Designing a nanobody against a Sphingomonas GNAT family N-acetyltransferase

The target is a GNAT family N-acetyltransferase from Sphingomonas.

Target sequence: MTIIDDRDNHGKMTHQDMKPDRITFRDECPADAAVIRRAHASHWRAPPGFDLPAALLAPLLDQQHRLQERHIAATHPGADRRMIITDGVAVGRICLNRDARPWQIVDFALVVDAQGLGIGRAVLNAVKDEAARAGAAILLEVARDNARAQAFYHRAGFGPAGGDSGTHFRLMWSIG

Starting nanobody, numbered sequentially along the chain: EVQLVESGGGLVQAGGSLRLSCVASGITLELRLLAWYRQPPGNERDWVATILDDLLLYADSVKGRFTVSRDNAKNTLYLQMNSLEPEDTATYYCWDKKRNIWGQGTLVTVSS

Modelled complex:
């Protein structure tokens, strides 16, 4: 499940000149679990009609995060699990499966404080540069009800890949 | 296509029990966030219970009386309702978060 958008902060209508001078990656380690859990939780979207008492949301989100991690480990054991670093701080994670062609973005999430700052676009550009050098296209899946992420990937040059499911669109990027 | 179909509703005396079933087709229920909701006559839909893997959550009004469970082999979500009260009268719906789909509902009427 790919979880990302590079949304503008709707409370800030002015362009900010702050862009990360650069992002870097490092390998995920067990100490990163809290940052990854926060990043996953920050992308939670309550569906219409959802009415869970707020006190029960935290354990639900923790369970969902655990199951997502289990799923990734089972289905993409060779995936490249990278912490996203800006200004020396881990702010999210991208999981990239390069075992076959096309490459696949399996997971892509940022903590709330890192959203809307161009970090997601910078990460995606870095991965696209890697894929171009390797002669690989990139595949991902985005939820049908996640319009912001859909718009983000479309602006980044991803288009329909076919094989959509009832819950997700499949999108692909290739150097053209 | 994907469907959720509830059954097991009916008329029951206060203090009685019912078990509701929600059979899924087109999706596998294992490891999904699933819930039961109910809509009393003339009122809004209320959350009743949630299951996600081995996490079970209940509304305070049903805690201790209702049990949610899932049978993966039968691809069925259950709601066991014990010690029913007239206030439990409602149409009960199952819900799958991932697809954001609802069943058609099954009516439970609890008479005093």
């Amino acid at each position: 499940m790919t979880i990302i958008d590079d949304r503008d902060n709707h409370g800030k209508m002015t362009h900010q000149d702050m862009k990360p001078d650069r992002i870097t990656f490092r390998d995920e380690c067990p100490a990163d679990a809290a940052v990854i859990r926060r990043a996953h939780a920050s992308h939670w979207r309550a569906p219409p009609g959802f009415d869970l008492p707020a006190a029960l949301l935290a354990p639900l989100l923790d369970q969902q995060h655990r199951l997502q991690e289990r799923h990734i480990a089972a289905t993409h054991p060779g995936a490249d699990r990278r912490m996203i670093i800006t200004d020396g701080v881990a702010v999210g994670r991208i999981c990239l499966n390069r075992d076959a062609r096309p490459w696949q973005i399996v997971d892509f999430a940022l903590v709330v404080d890192a959203q809307g700052l161009g970090i997601g676009r910078a990460v995606l550009n870095a991965v696209k540069d890697e894929a171009a050098r390797a002669g690989a296209a990139i595949l991902l899946e985005v939820a049908r009800d996640n319009a912001r992420a859909q718009a983000f990937y479309h602006r980044a040059g991803f288009g329909p890949a076919g094989g959509d499911s009832g819950t997700h669109f499949r999108l692909m990027w290739s150097i053209g | 296509e994907v469907q959720l179909v509830e059954s097991g509703g009916g008329l029951v005396q206060a203090g009685g029990s019912l078990r509701l079933s929600c059979v899924a087709s087109g999706i596998t229920l294992e490891l999904r966030l699933l819930a039961w909701y109910r809509q009393p006559p003339g009122n809004e839909r209320d959350w009743v219970a949630t299951i996600l893997d081995d996490l079970l959550l209940y509304a305070d009004s049903v805690k201790g009386r209702f049990t949610v469970s899932r049978d993966n082999a039968k691809n069925t979500l259950y709601l066991q309702m014990n010690s029913l009260e007239p206030e439990d009268t409602a149409t009960y719906y199952c819900w799958d978060k991932k697809r954001n789909i609802w069943g058609q509902g099954t009516l439970v009427t609890v008479s005093s």

All structures and effects on binding described here are computed predictions, and none has been measured.

1. K98D is predicted to be beneficial and becomes the baseline. In the binder's CDR3, K98 rests against target T167, whereas the shorter aspartate only grazes it. Reduced contact does not explain the gain, though the site may prefer a shorter or more negative side chain.

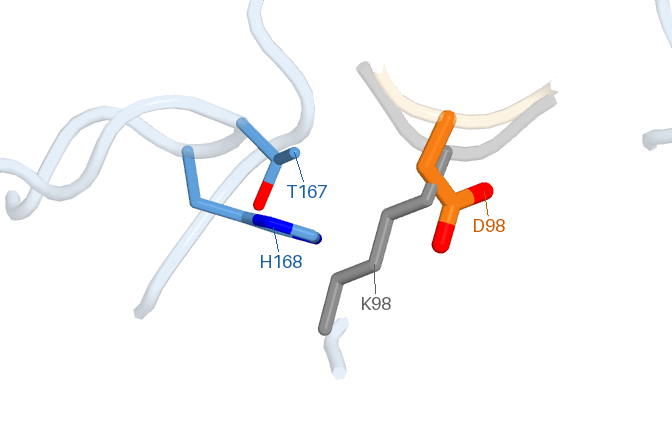
K98D beside target T167 and H168, with the old side chain gray, the new one orange and target residues blue. Throughout, dashed lines are the polar contacts of just the one model drawn; the text follows the consensus of the predictions, so the two can differ.

2. L31N/D98S is predicted to be strongly deleterious. In the baseline, CDR1 residue L31 brushes target L67 and R70, and binder D98 brushes target T167. The mutant cannot be placed reliably on the target. Such light contacts hardly account for this, and neither replacement can be blamed alone.

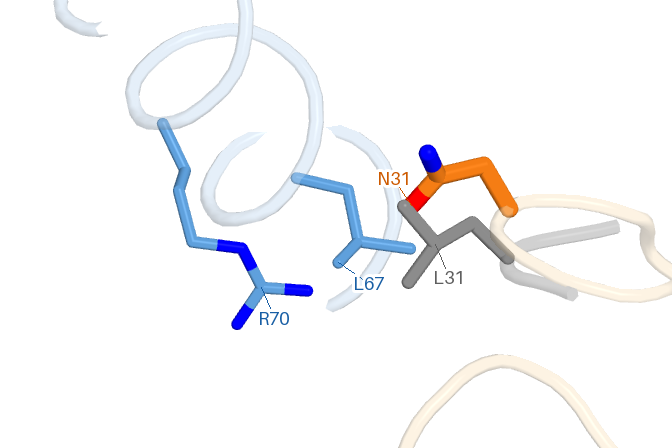
L31N overlaid on the baseline pose, near target L67 and R70.

3. With E30S/L33F, predicted affinity decreases sharply. Of these CDR1 residues, E30 has no lasting contact, while L33 nestles against target W44 and L60. No dependable binding mode emerges for the mutant. Phenylalanine may be too bulky for the space leucine fills, although E30S could contribute.

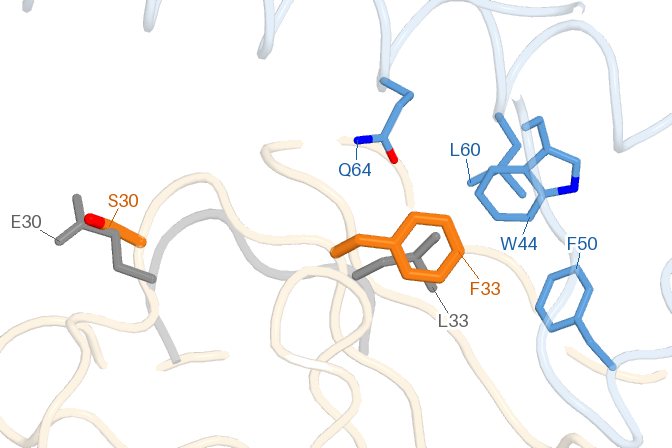
E30S/L33F with target W44, F50, L60 and Q64.

4. L52S is predicted to destabilize the complex severely. The binder's L52, in CDR2, lies against target helix residues L60, Q63, Q64 and L67, and its backbone hydrogen-bonds to Q63. With serine, the model finds no convincing placement. A small polar side chain probably cannot replace the nonpolar surface that leucine buries here.

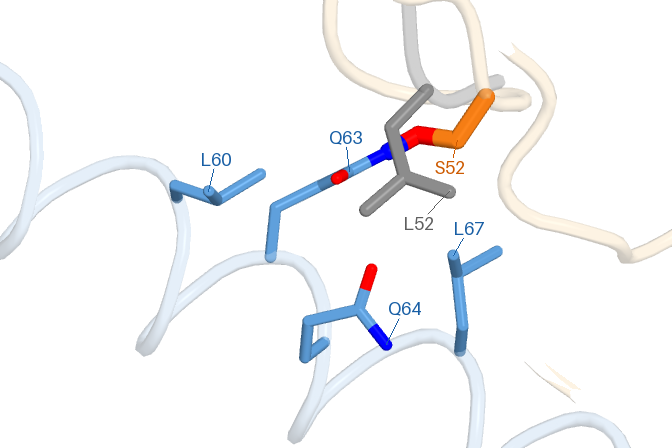
Binder L52S with target L60, Q63, Q64 and L67.

5. L55Q is far inferior to the baseline by the score. This CDR2 leucine also covers target L60 and Q63, and the mutant's position on the target is uncertain. Glutamine has enough reach, but its amide needs hydrogen-bond partners, which likely makes it a poor neighbor for target L60.

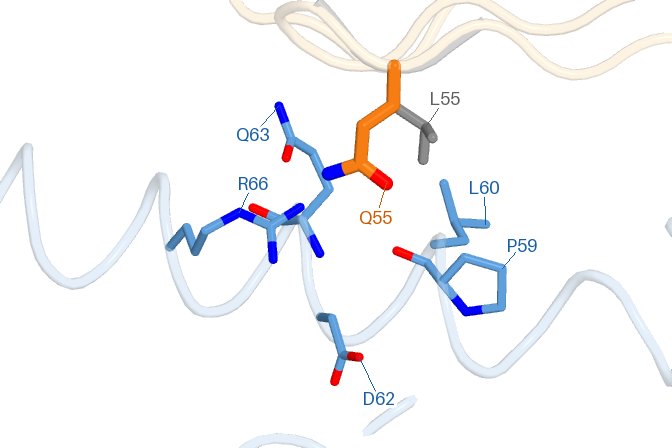
L55Q superimposed on the baseline pose, with target P59, L60, D62, Q63 and R66.

6. N100W is predicted to be harmful. CDR3 residue N100 only skims target P47 and P48, while tryptophan presses against target R45, A46, P47 and D145. Other contacts shift too: binder Y37 and W47 pick up target F50, and binder K97 hydrogen-bonds to the backbone of target R45. In exchange, binder W95 leaves target F50, W47 leaves target P53, and Y37 loses its hydrogen bond to the target D51 backbone. The added contacts apparently do not pay for the rearrangement.

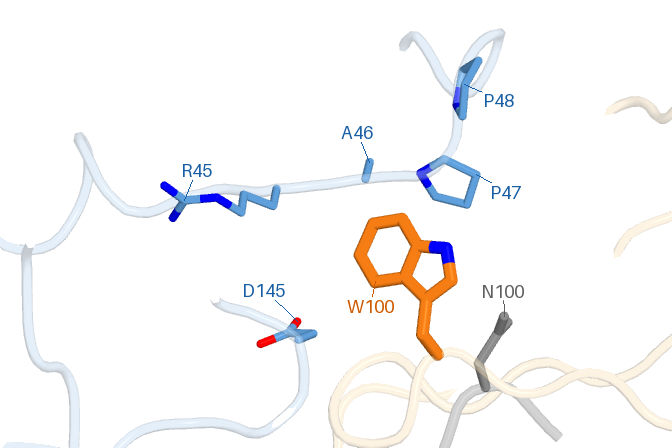
N100W with target R45, A46, P47, P48 and D145.

7. Predicted affinity decreases with L31A/N100E. Binder A31 still grazes target L67 but no longer R70, and binder R99 loses contact with target G166. The new glutamate lies close to target D145, so repulsion between negative charges is a plausible cause, though its effect is not separated from that of L31A.

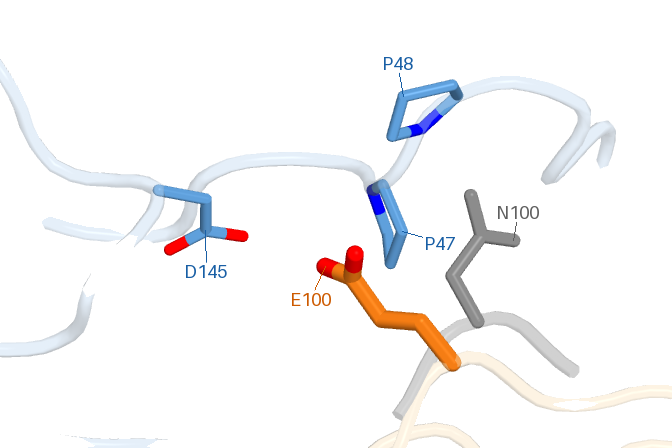
N100E with target P47, P48 and D145.

8. L57M/Y58M is predicted to be very harmful. In the baseline's CDR2, L57 sits against target L56, which binder Y58 touches lightly. The mutant yields no trustworthy pose. Methionine is hydrophobic but unbranched and flexible, so shape may matter here, although either replacement could be responsible.

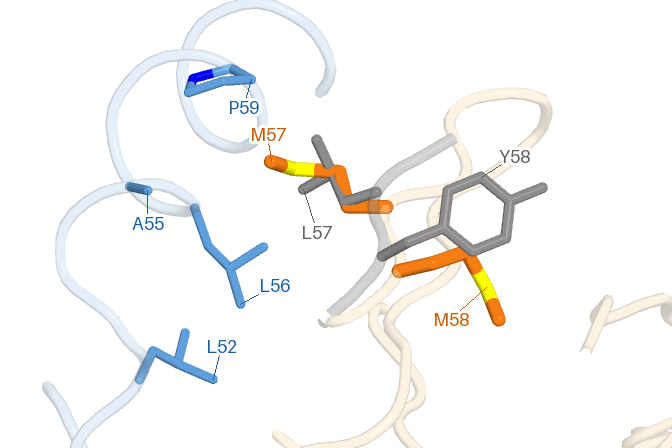
L57M/Y58M with target L52, A55, L56 and P59.

9. W95M/N100S is predicted to destabilize the complex. The broad ring of CDR3 residue W95 spans target P47 and F50, while methionine scarcely reaches P47. Binder S100 keeps asparagine's faint contacts with target P47 and P48. Binder Y37 also loses its bond to the target D51 backbone, and binder R99 leaves target G166. The missing aromatic surface seems the likeliest cause, but W95M is not tested alone.

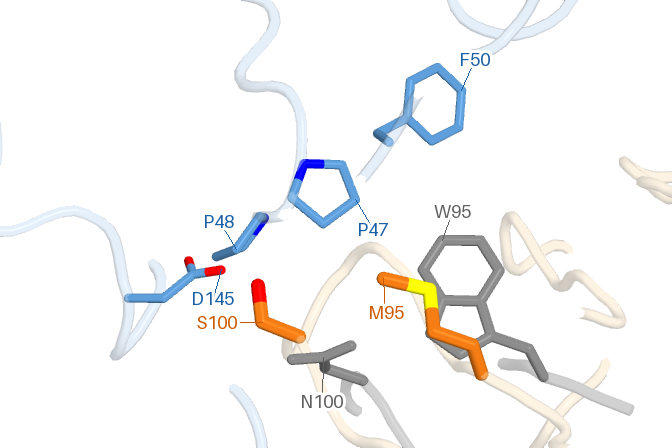
W95M/N100S with target P47, P48, F50 and D145.

10. For L33Y/N100A, predicted affinity decreases greatly. Binder N100 has little contact to lose, whereas binder L33 fits against target W44 and L60, and the mutant has no reliable bound arrangement. The parallel with mutant 3 suggests that position 33 lacks room for an aromatic ring, with the caveat that both mutants carry a second replacement.

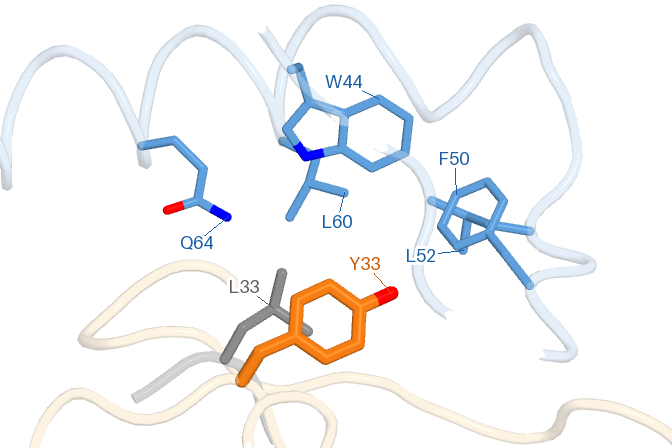
L33Y with target W44, F50, L52, L60 and Q64.

11. L57Y is predicted to be highly deleterious. The binder leucine that leans on target L56 gives way to a longer, rigid ring with a polar tip. No credible complex is available to inspect, so a poor fit against the helix is only an inference.

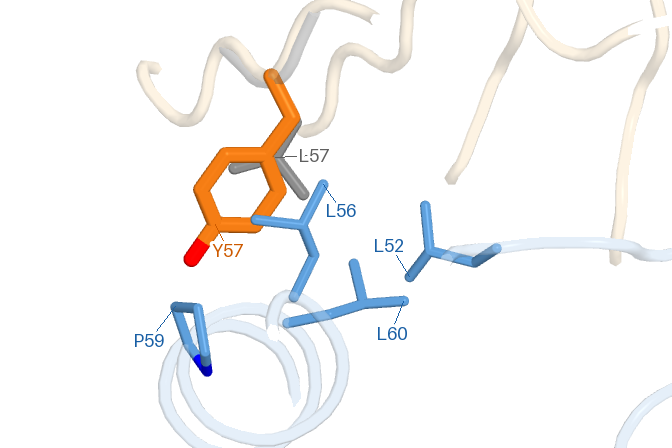
L57Y laid onto the baseline pose, with target L52, L56, P59 and L60.

12. L55Y is predicted to destabilize the complex strongly. Binder L55 contacts target L60 and Q63, but with tyrosine the docking is unresolved. Since glutamine fares similarly, this position seems to need a compact, nonpolar side chain.

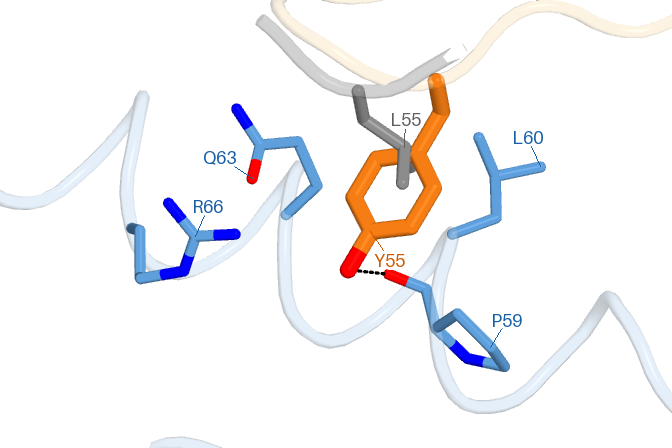
L55Y with target P59, L60, Q63 and R66.

13. R32L/L56T is superior by the score, and both replacements join K98D in the baseline. Neither binder position, 32 in CDR1 or 56 in CDR2, makes a persistent target contact before or after. Binder Y37 even loses its bond to the target D51 backbone, and binder R99 its contact with target G166, so neither interaction appears essential. The contacts do not explain the gain, which might come indirectly through loop shape.

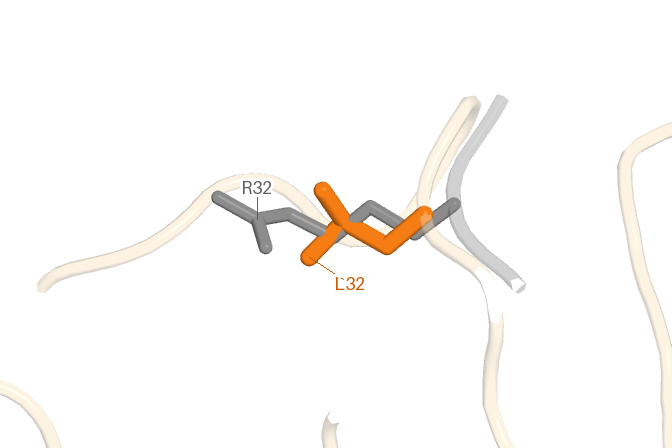
R32L, with no target residue close enough to draw.

14. L57I is inferior to the new baseline by the score. Binder L57 lies against target L56, while isoleucine meets target L52 instead. The two side chains are equal in size and similarly hydrophobic, so branching next to the backbone probably spoils the fit. This agrees with the methionine and tyrosine mutants in suggesting a preference for leucine's shape.

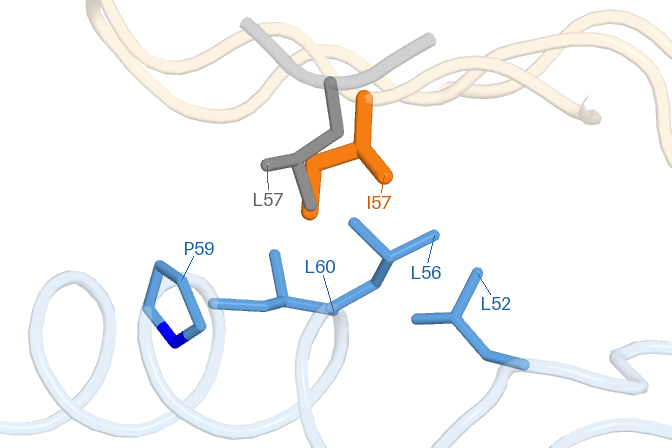
L57I with target L52, L56, P59 and L60.

15. Predicted affinity increases with D53Y/R99Y, and both replacements are carried forward. In CDR2, D53 hydrogen-bonds to target Q63, touches target L67 and forms a salt bridge with target R70. Tyrosine gives up the Q63 bond and the salt bridge, but lies along both L67 and R70 and hydrogen-bonds to R70. In CDR3, Y99 covers target G166 and T167, where arginine reaches only T167. Either ring may help by burying more surface, and the credit cannot be divided.

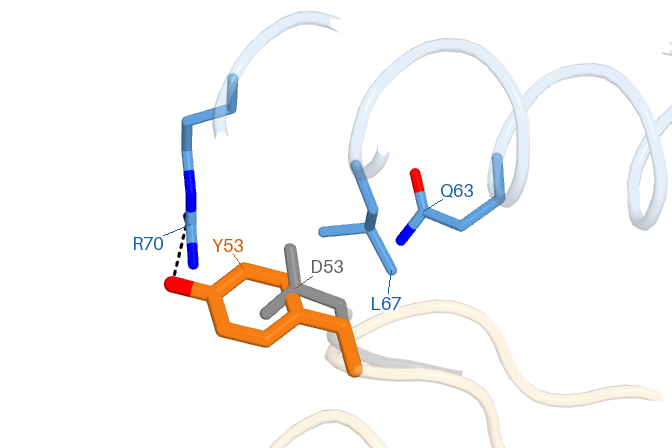
D53Y with target Q63, L67 and R70.

16. Y53F is predicted to be severely harmful, so tyrosine stays. Phenylalanine still rests on target L67 and R70 but has no hydroxyl to bond with R70. Farther away, binder L33 loses target W44 and binder Y37 loses target F50, although binder K97 also moves clear of the like-charged target R45. The hydroxyl may help hold the whole binder in register, as aspartate's polar contact with R70 may do in earlier baselines.

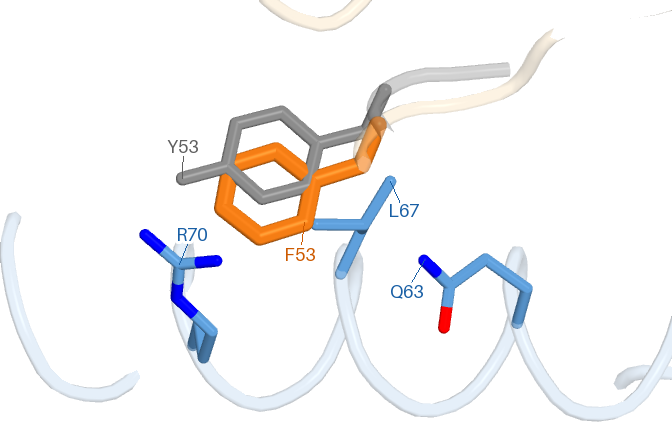
Y53F with target Q63, L67 and R70.

The best design overall is mutant 15, which carries R32L/D53Y/L56T/K98D/R99Y. It is far superior to the start by the score, and its interface is predicted with moderate confidence.

Final sequence: EVQLVESGGGLVQAGGSLRLSCVASGITLELLLLAWYRQPPGNERDWVATILYDLTLYADSVKGRFTVSRDNAKNTLYLQMNSLEPEDTATYYCWDKDYNIWGQGTLVTVSS

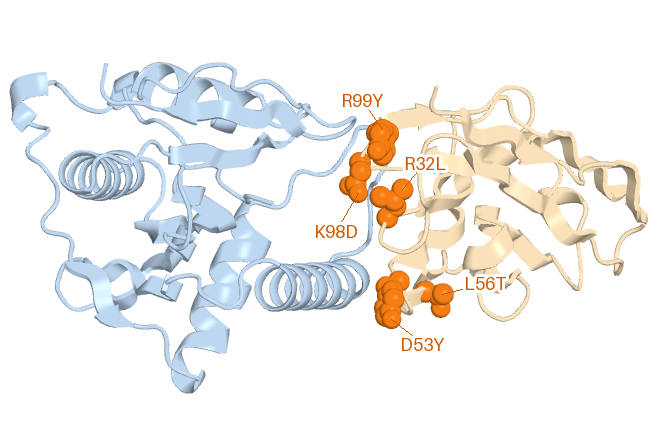
The whole final complex, with the target pale blue, the binder pale orange and side chains that differ from the start as orange spheres.

The predictions favor a closely fitted hydrophobic surface against the target helix running from L56 to R70. Binder leucines 52, 55 and 57 are central to it, and binder L33 links target L60 to W44 and F50. Aromatic side chains extend the interface: binder W95 covers target P47 and F50, while framework Y37 and W47, neither of which is varied, meet target G49/F50 and L52/L56, respectively.

At binder position 53, the predictions favor tyrosine, which both lies against target R70 and hydrogen-bonds to it. Near target T167, they prefer aspartate to lysine at binder position 98. Binder Y99, L32 and T56 are supported only as parts of paired replacements. The predictions argue against polar, aromatic or differently branched substitutes for the interface leucines and against removing the Y53 hydroxyl. They also disfavor tryptophan at binder position 100 and, less certainly, losing the W95 ring or placing a negative charge beside target D145.